The starting design was a nanobody directed at a bacterial DUF2283 domain-containing protein. Its three binding loops lay across the target's strands and neighboring loops: CDR1 supplied salt bridges, CDR2 covered a largely nonpolar patch, and CDR3 reached a polar loop. All structures and outcomes here came from a prediction model rather than measurement, and real binding may differ.

Target: MATVTKPSTKTQQIIARVLDIGRQIAQLGNEDIWLSYDREADVLYVNFGNRQKATDTIALNEIGVLLRYQGKKLVGITVLEVSKRVKGEQG

Starting nanobody: QVQLVESGGGLVRTGGSLRLSCAASGSTFSPDTFKWYRQAPGLQREWIATIITNEFIRYASSVEGRFTGSRENEETVYLYLNNLEPEDTAVYYCEVIYYNIGESYWGQGTQVTVSS

Folding the sequences together gives this model.
Amino acid sequence: MATVTKPSTKTQQIIARVLDIGRQIAQLGNEDIWLSYDREADVLYVNFGNRQKATDTIALNEIGVLLRYQGKKLVGITVLEVSKRVKGEQG
Amino acid sequence: QVQLVESGGGLVRTGGSLRLSCAASGSTFSPDTFKWYRQAPGLQREWIATIITNEFIRYASSVEGRFTGSRENEETVYLYLNNLEPEDTAVYYCEVIYYNIGESYWGQGTQVTVSS
Repeated sequence: MATVTKPSTKTQQIIARVLDIGRQIAQLGNEDIWLSYDREADVLYVNFGNRQKATDTIALNEIGVLLRYQGKKLVGITVLEVSKRVKGEQG
Repeated sequence: QVQLVESGGGLVRTGGSLRLSCAASGSTFSPDTFKWYRQAPGLQREWIATIITNEFIRYASSVEGRFTGSRENEETVYLYLNNLEPEDTAVYYCEVIYYNIGESYWGQGTQVTVSS
């Protein structure tokens, strides 16, 4: 008889957040998406497609976002100060 | 093949200053990010700075206010070490990161020695 191990409350909360993130990622477009979060700098790197190298960067300083391009193709978005972006929410 | 060269280390006395540099070459593509680390003998490697643009640089609390980073261009960054103390003695490493291909490269390190 197999014993099913229930994940911890911490793990259950992580799963719920990952499921929400996954639904939103699936709607970003039709390319594979690679995410890297740098906790030390609080920066999220969003990369579109497989191993597409950037040649140019455009800074959108007003919103704290860097756009990474290969020619005219957007291949990545860098989000600065990620954790601070949920402030000011009021409903 | 990306090659990464750190330089600028040396021997200085307490209260002195140094400028470290880190230059990436051998690629036509722009790195996303440079990071600085240091490692004293027998200790774990310690993150000290992340440099993305001149407007976005983050520091470890242990060096904030004394160390200043800058990015000269897509391939070169500096780290200015000011008000050096003996506990800053370490090998300083640069990491260059290409997040869009999941690759990073490290230099061989540059020694900083701070004497009293």

Numbering is sequential along each chain, not by an antibody scheme. Mutations always refer to the nanobody. Each variant was compared with the template, the best design up to that point.

## Variant 1

I52L altered a CDR2 residue touching target V43, and Y99M replaced a CDR3 tyrosine that lay against target S36 and Y45. The variant ranked lower. The model could not place it reliably, so contacts offered no explanation.

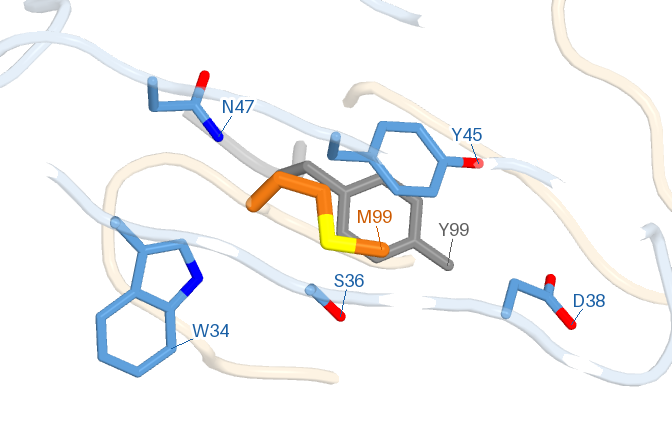
Y99M near target S36, Y45 and N47, with the old side chain gray, the new one orange and target residues blue. These views use one predicted model apiece and draw its polar contacts as dashes; the text goes by what most predictions agree on, which may be fewer bonds.

## Variant 2

I57T changed a CDR2 position with no consistent contact, while N100A removed a CDR3 asparagine hydrogen-bonded to the backbone of target Q52. The calculation disfavored the pair and left its placement uncertain. Losing that bond may have contributed.

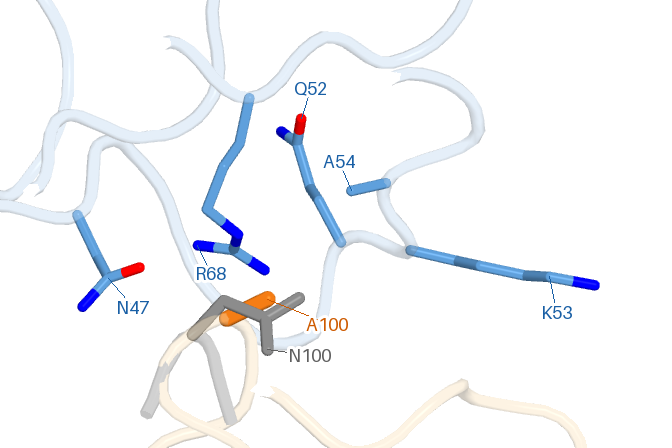
N100A near target N47, Q52 and K53.

## Variant 3

P31L, T53D, Y99H and N100F changed residues that respectively grazed target R68 and touched L66, Y45 and Q52. This variant was less likely to bind, by the model, and had no dependable orientation. A charged aspartate may have suited the target's nonpolar L66 poorly.

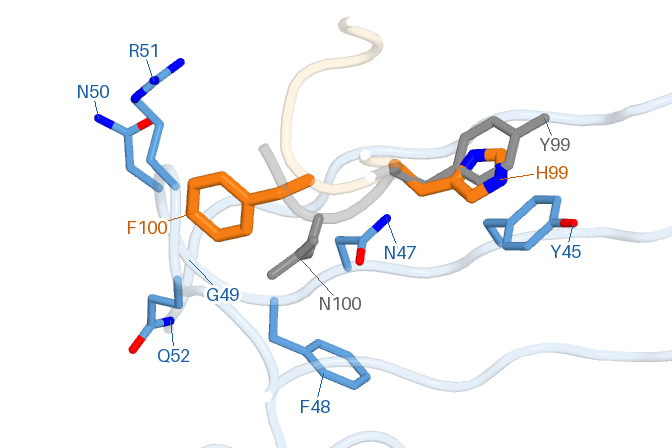
N100F and Y99H, laid onto the template's pose, near target Y45, N47 and Q52.

## Variant 4

T53S and F56M altered CDR2 contacts with target L66 and with A41, V43, L80 and E81. N100K and I101N changed CDR3 beside target R51, Q52 and K53. The set was expected to reduce affinity greatly, and no clear complex emerged. The new lysine may have been repelled by this positively charged loop.

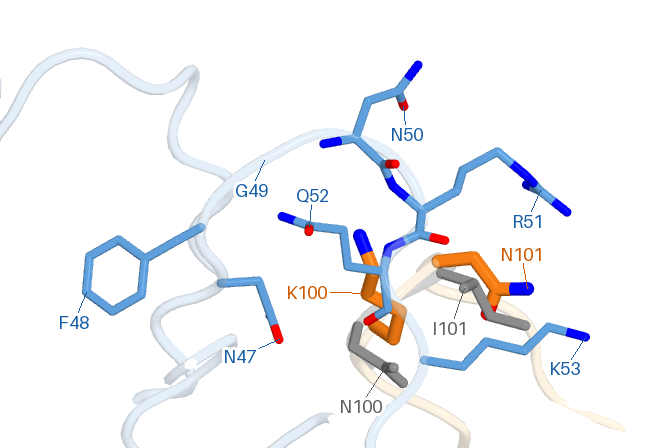
N100K and I101N, laid onto the template's pose, near target R51, Q52 and K53.

## Variant 5

S30T altered a CDR1 residue whose backbone bonded to target A54 and R68, and T50P replaced a contact with target A41. The pair ranked lower, without a reliable placement. Proline lacks a backbone NH and may have disturbed the base of CDR2.

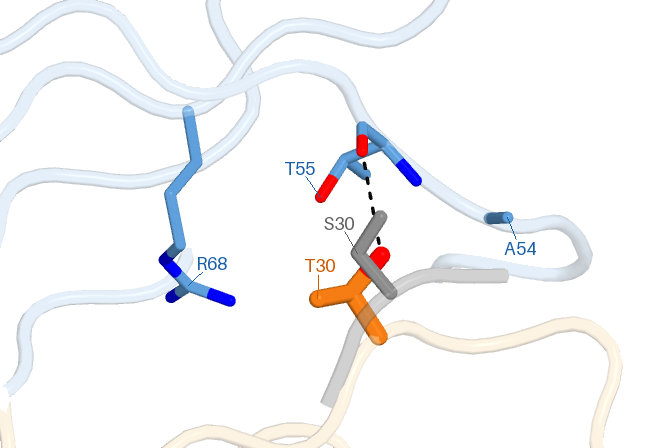
S30T near target A54, T55 and R68.

## Variant 6

F29I, I52K, Y99R and I101S replaced large, uncharged side chains touching target K53, V43, Y45 and R51, respectively. The calculation strongly disfavored them and did not settle on a pose. Introducing charges at two packing positions was a plausible cause.

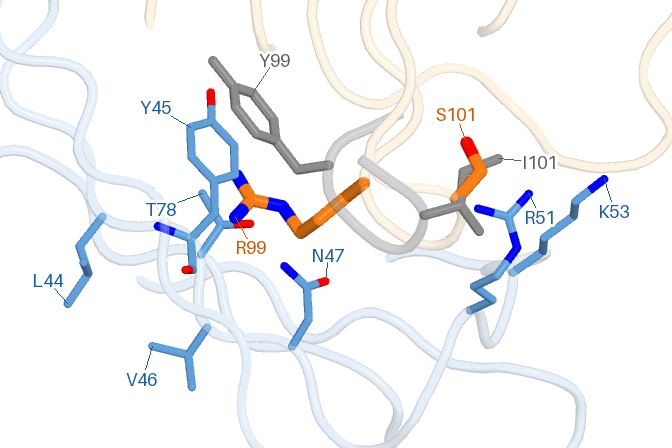
Y99R and I101S, laid onto the template's pose, near target Y45, N47 and R51.

## Variant 7

T53P and N54L changed CDR2, where T53 touched target L66 and N54 had no regular partner. N100A and G102R changed CDR3, where N100 bonded to target Q52 and G102 was likewise unengaged. The combination was expected to enhance affinity and became the template.

The nanobody shifted. P53 stayed against target L66, L54 reached target T57 and A59, and A100 formed a backbone-to-backbone hydrogen bond with target R51. R102 lay against target W34 and bonded to N50. Engaging two idle positions probably outweighed the loss of nanobody S30's hydrogen bonds. N100A had also appeared in the lower-ranked variant 2, so its value may have depended on its companions.

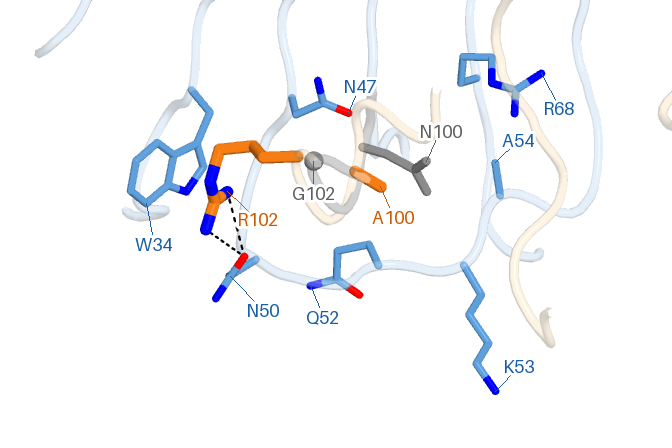
N100A and G102R near target W34, N50 and Q52.

## Variant 8

I97L changed a CDR3 residue with no lasting contact, and Y99M replaced the tyrosine against target S36 and Y45. The ranking was essentially unchanged, and the template was kept. L97 remained unengaged, while M99 touched target Y45 and bonded through its backbone to N47, apparently an even exchange.

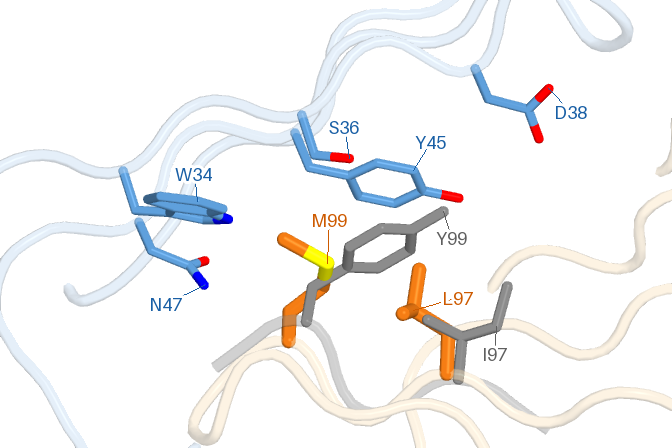
Y99M and I97L near target S36, Y45 and N47.

## Variant 9

F56L shrank a ring touching target A59, L66 and L80. R58F removed an arginine bonded to the backbone of target A41, and I101F enlarged a contact with target R51. The variant ranked lower. L56 retained only target L66, F58 met A41, V43 and L80, and F101 still touched R51. The new packing may not have repaid the lost contacts and hydrogen bond.

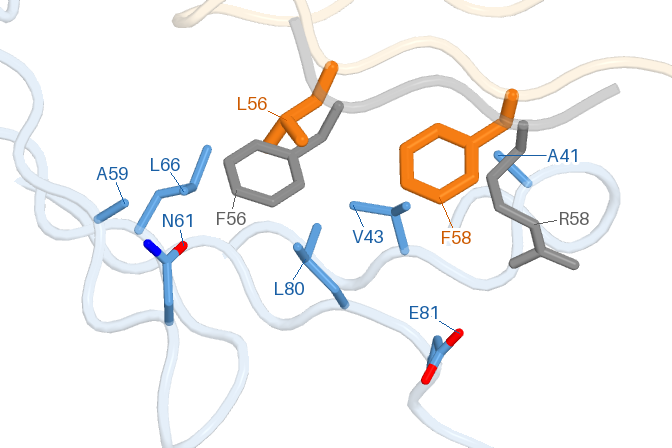
R58F and F56L near target A41, V43, L66 and L80.

## Variant 10

F29I and D32N changed CDR1 residues that lay along target R51 to K53 and formed a salt bridge with R68. F56W and Y99K altered contacts around target L66 and Y45. By the model, binding was much less likely, and the orientation was unresolved. Neutralizing the aspartate and placing a charge against the target's tyrosine could both have been costly.

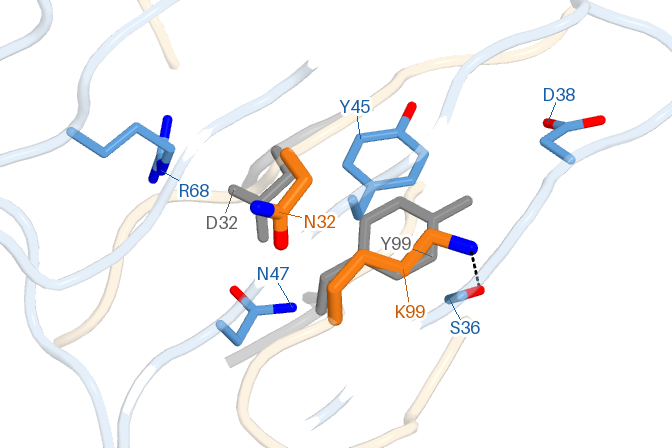
Y99K and D32N near target S36, Y45 and R68.

## Variant 11

F29Y altered the ring along target R51 to K53, and K35R the salt bridges to target D38 and E40. P53D and R102L replaced contacts with target L66 and with W34 and N50. The variant ranked far lower and could not be placed with confidence. As in variant 3, aspartate beside the target's leucine was one suspect.

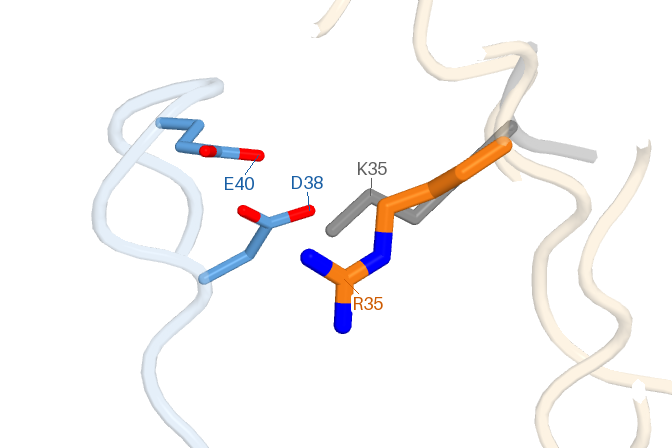
K35R near target D38 and E40.

## Variant 12

T28A and S30G trimmed residues that brushed target K53, A54 and R68. T33L removed a hydrogen bond to target Y45, and P53G a contact with target L66. The set was strongly disfavored by the calculation, with no trustworthy pose. The glycines may have loosened the loops, or leucine may have crowded the target's tyrosine.

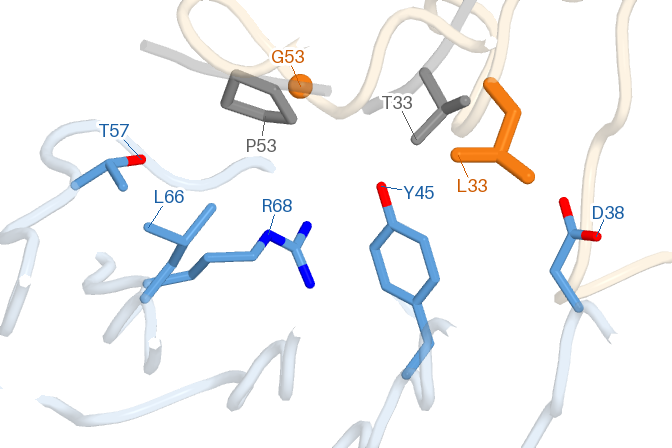
T33L and P53G near target Y45, L66 and R68.

## Variant 13

T33A removed the hydroxyl bonded to target Y45, and Y99M replaced the ring against target S36 and Y45. The pair was expected to enhance affinity greatly and became the template.

A33 rested on target Y45, and M99 extended across target W34, S36, Y45 and N47. Nanobody T28 and S30 gained backbone hydrogen bonds to target K53 and R68, although R102 lost its bond to target N50. Y99M had brought no gain in variants 1 and 8, both of which retained T33. This suggested that the smaller alanine let the nanobody settle around the target's tyrosine, but T33A was never tried alone.

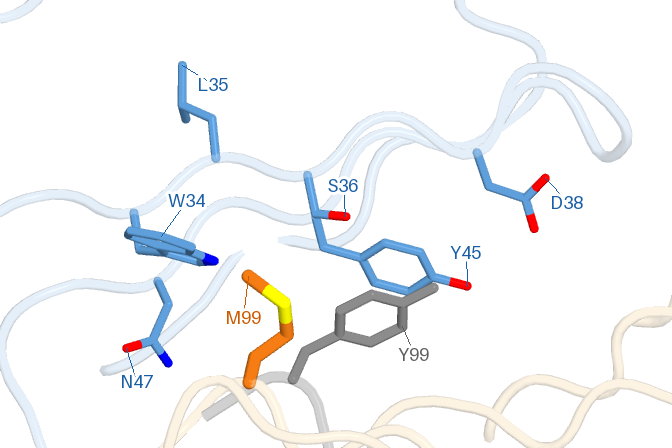
Y99M near target W34, S36, Y45 and N47.

## Variant 14

I52L changed the contact with target V43, F56I replaced the ring on target A59, L66 and L80, and I97L altered a position still without a partner. The calculation favored this variant, making it the template.

L52 now touched target Y45 and L66, L97 also reached Y45, and I56 kept L66. Nanobody S30 added a hydrogen bond to target R68, while T50 lost its contacts with target D38 and A41. Fuller nonpolar enclosure of the target's Y45 was the likely benefit. Neither leucine had accompanied a gain before, so their fit may have depended on the earlier mutations.

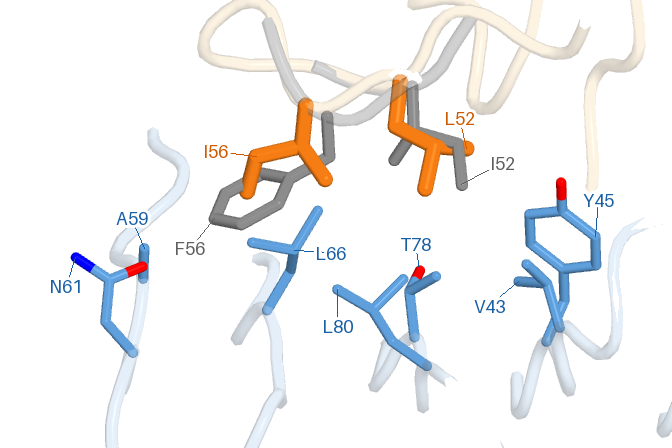
I52L and F56I near target V43, Y45, L66 and L80.

## Variant 15

D32E lengthened the side chain paired with target R68, and L54S shortened the one on target T57 to A59. M99Y and A100N restored the original residues at contacts with target Y45 and R51. The variant was far less likely to bind, by the model.

E32 kept the salt bridge, and N100 added a bond to target Q52. However, S54 only skimmed the target, Y99 missed target W34 and N47, and nanobody S30 lost its contacts. Reduced packing probably outweighed the extra bond.

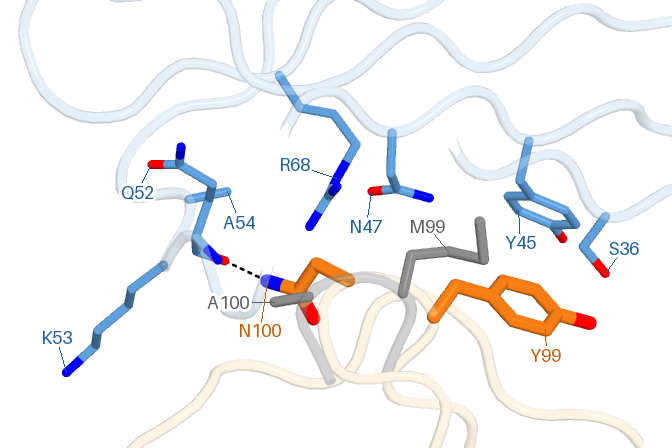
M99Y and A100N near target S36, Y45, N47 and Q52.

## Variant 16

F29N removed the ring along target R51 to K53, L52A cut back the contact with target Y45 and L66, and A100Q enlarged the residue backbone-bonded to target R51. The variant ranked much lower, and its position was indeterminate. Losing two large nonpolar side chains may have been responsible.

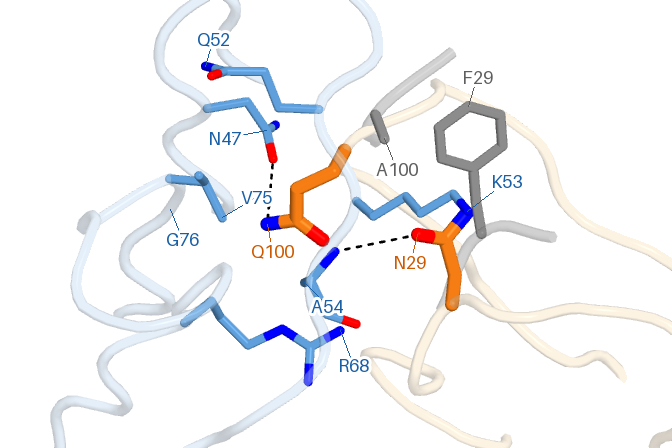
A100Q and F29N near target Q52, K53 and A54.

## Variant 17

L97F enlarged a contact with target Y45, and M99L replaced the methionine spanning target W34, S36, Y45 and N47. A large reduction in affinity was expected. F97 still touched target Y45, but L99 reached only Y45 and N47. Branched leucine apparently lacked methionine's reach, although the phenylalanine may also have contributed.

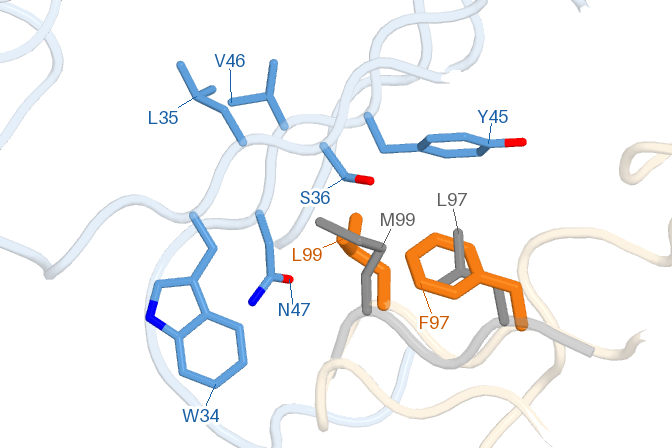
M99L and L97F near target W34, S36, Y45 and N47.

## Variant 18

D32E altered the aspartate touching target Y45 and paired with R68, while L97F altered the leucine on target Y45. The calculation disfavored the pair. Both residues kept their partners, but nanobody T28 and S30 lost backbone bonds to target K53 and R68. The extra bulk may have displaced CDR1, whose contacts had also suffered with D32E in variant 15.

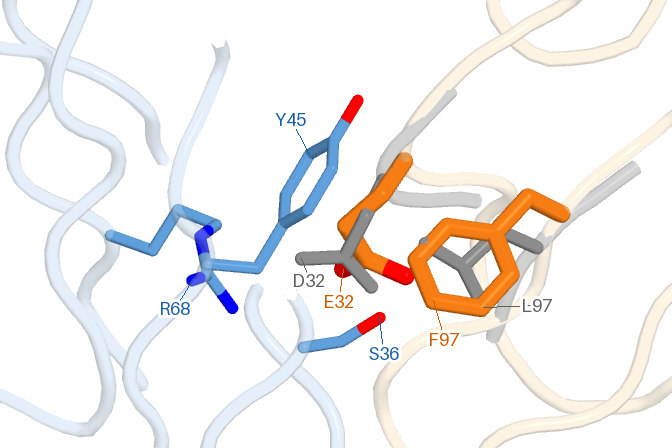
D32E and L97F near target S36, Y45 and R68.

## Variant 19

A33P and I101P placed prolines at contacts with target Y45 and R51. This variant ranked lower. P33 stayed on target Y45, P101 met W34 instead of R51, and nanobody T28 and S30 lost their hydrogen bonds to the target. The constrained backbones may have unseated the loops.

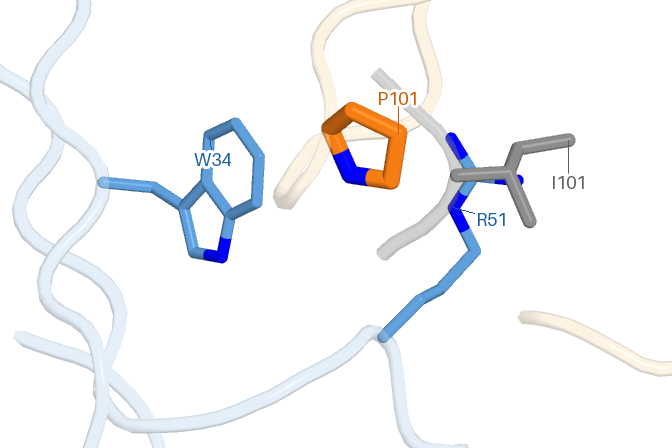
I101P near target W34 and R51, with the template laid onto the new pose.

## The resulting design

The best design was variant 14, which accumulated T33A, I52L, T53P, N54L, F56I, I97L, Y99M, N100A and G102R. It ranked far above the start, and its interface was predicted with confidence.

Final nanobody: QVQLVESGGGLVRTGGSLRLSCAASGSTFSPDAFKWYRQAPGLQREWIATILPLEIIRYASSVEGRFTGSRENEETVYLYLNNLEPEDTAVYYCEVLYMAIRESYWGQGTQVTVSS

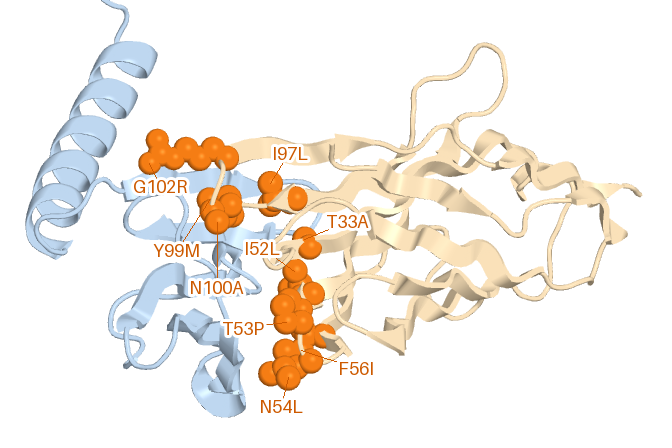
The final complex, with the target pale blue, the nanobody pale orange and side chains differing from the start as orange spheres.

The predictions favored a close nonpolar fit around target Y45: small alanine at nanobody position 33, leucines at 52 and 97, and flexible methionine at 99, reaching to target W34. In CDR2, they favored P53 and L54 against the target strand from T57 to A59, with I56 on L66.

Polar contacts framed this center. Nanobody D32 and S30 held target R68, while K35 and R58 paired with target D38 and E81. Nanobody F29, A100 and I101 engaged the target loop around R51, and the long arginine at 102 lay against target W34.

The predictions argued against charges at nanobody positions 52, 53 and 99, extra bulk at 32, 33 and 97, and replacing F29. Because mutations always came in groups, these preferences remained inferences, and the same substitution could fare differently as its neighbors changed.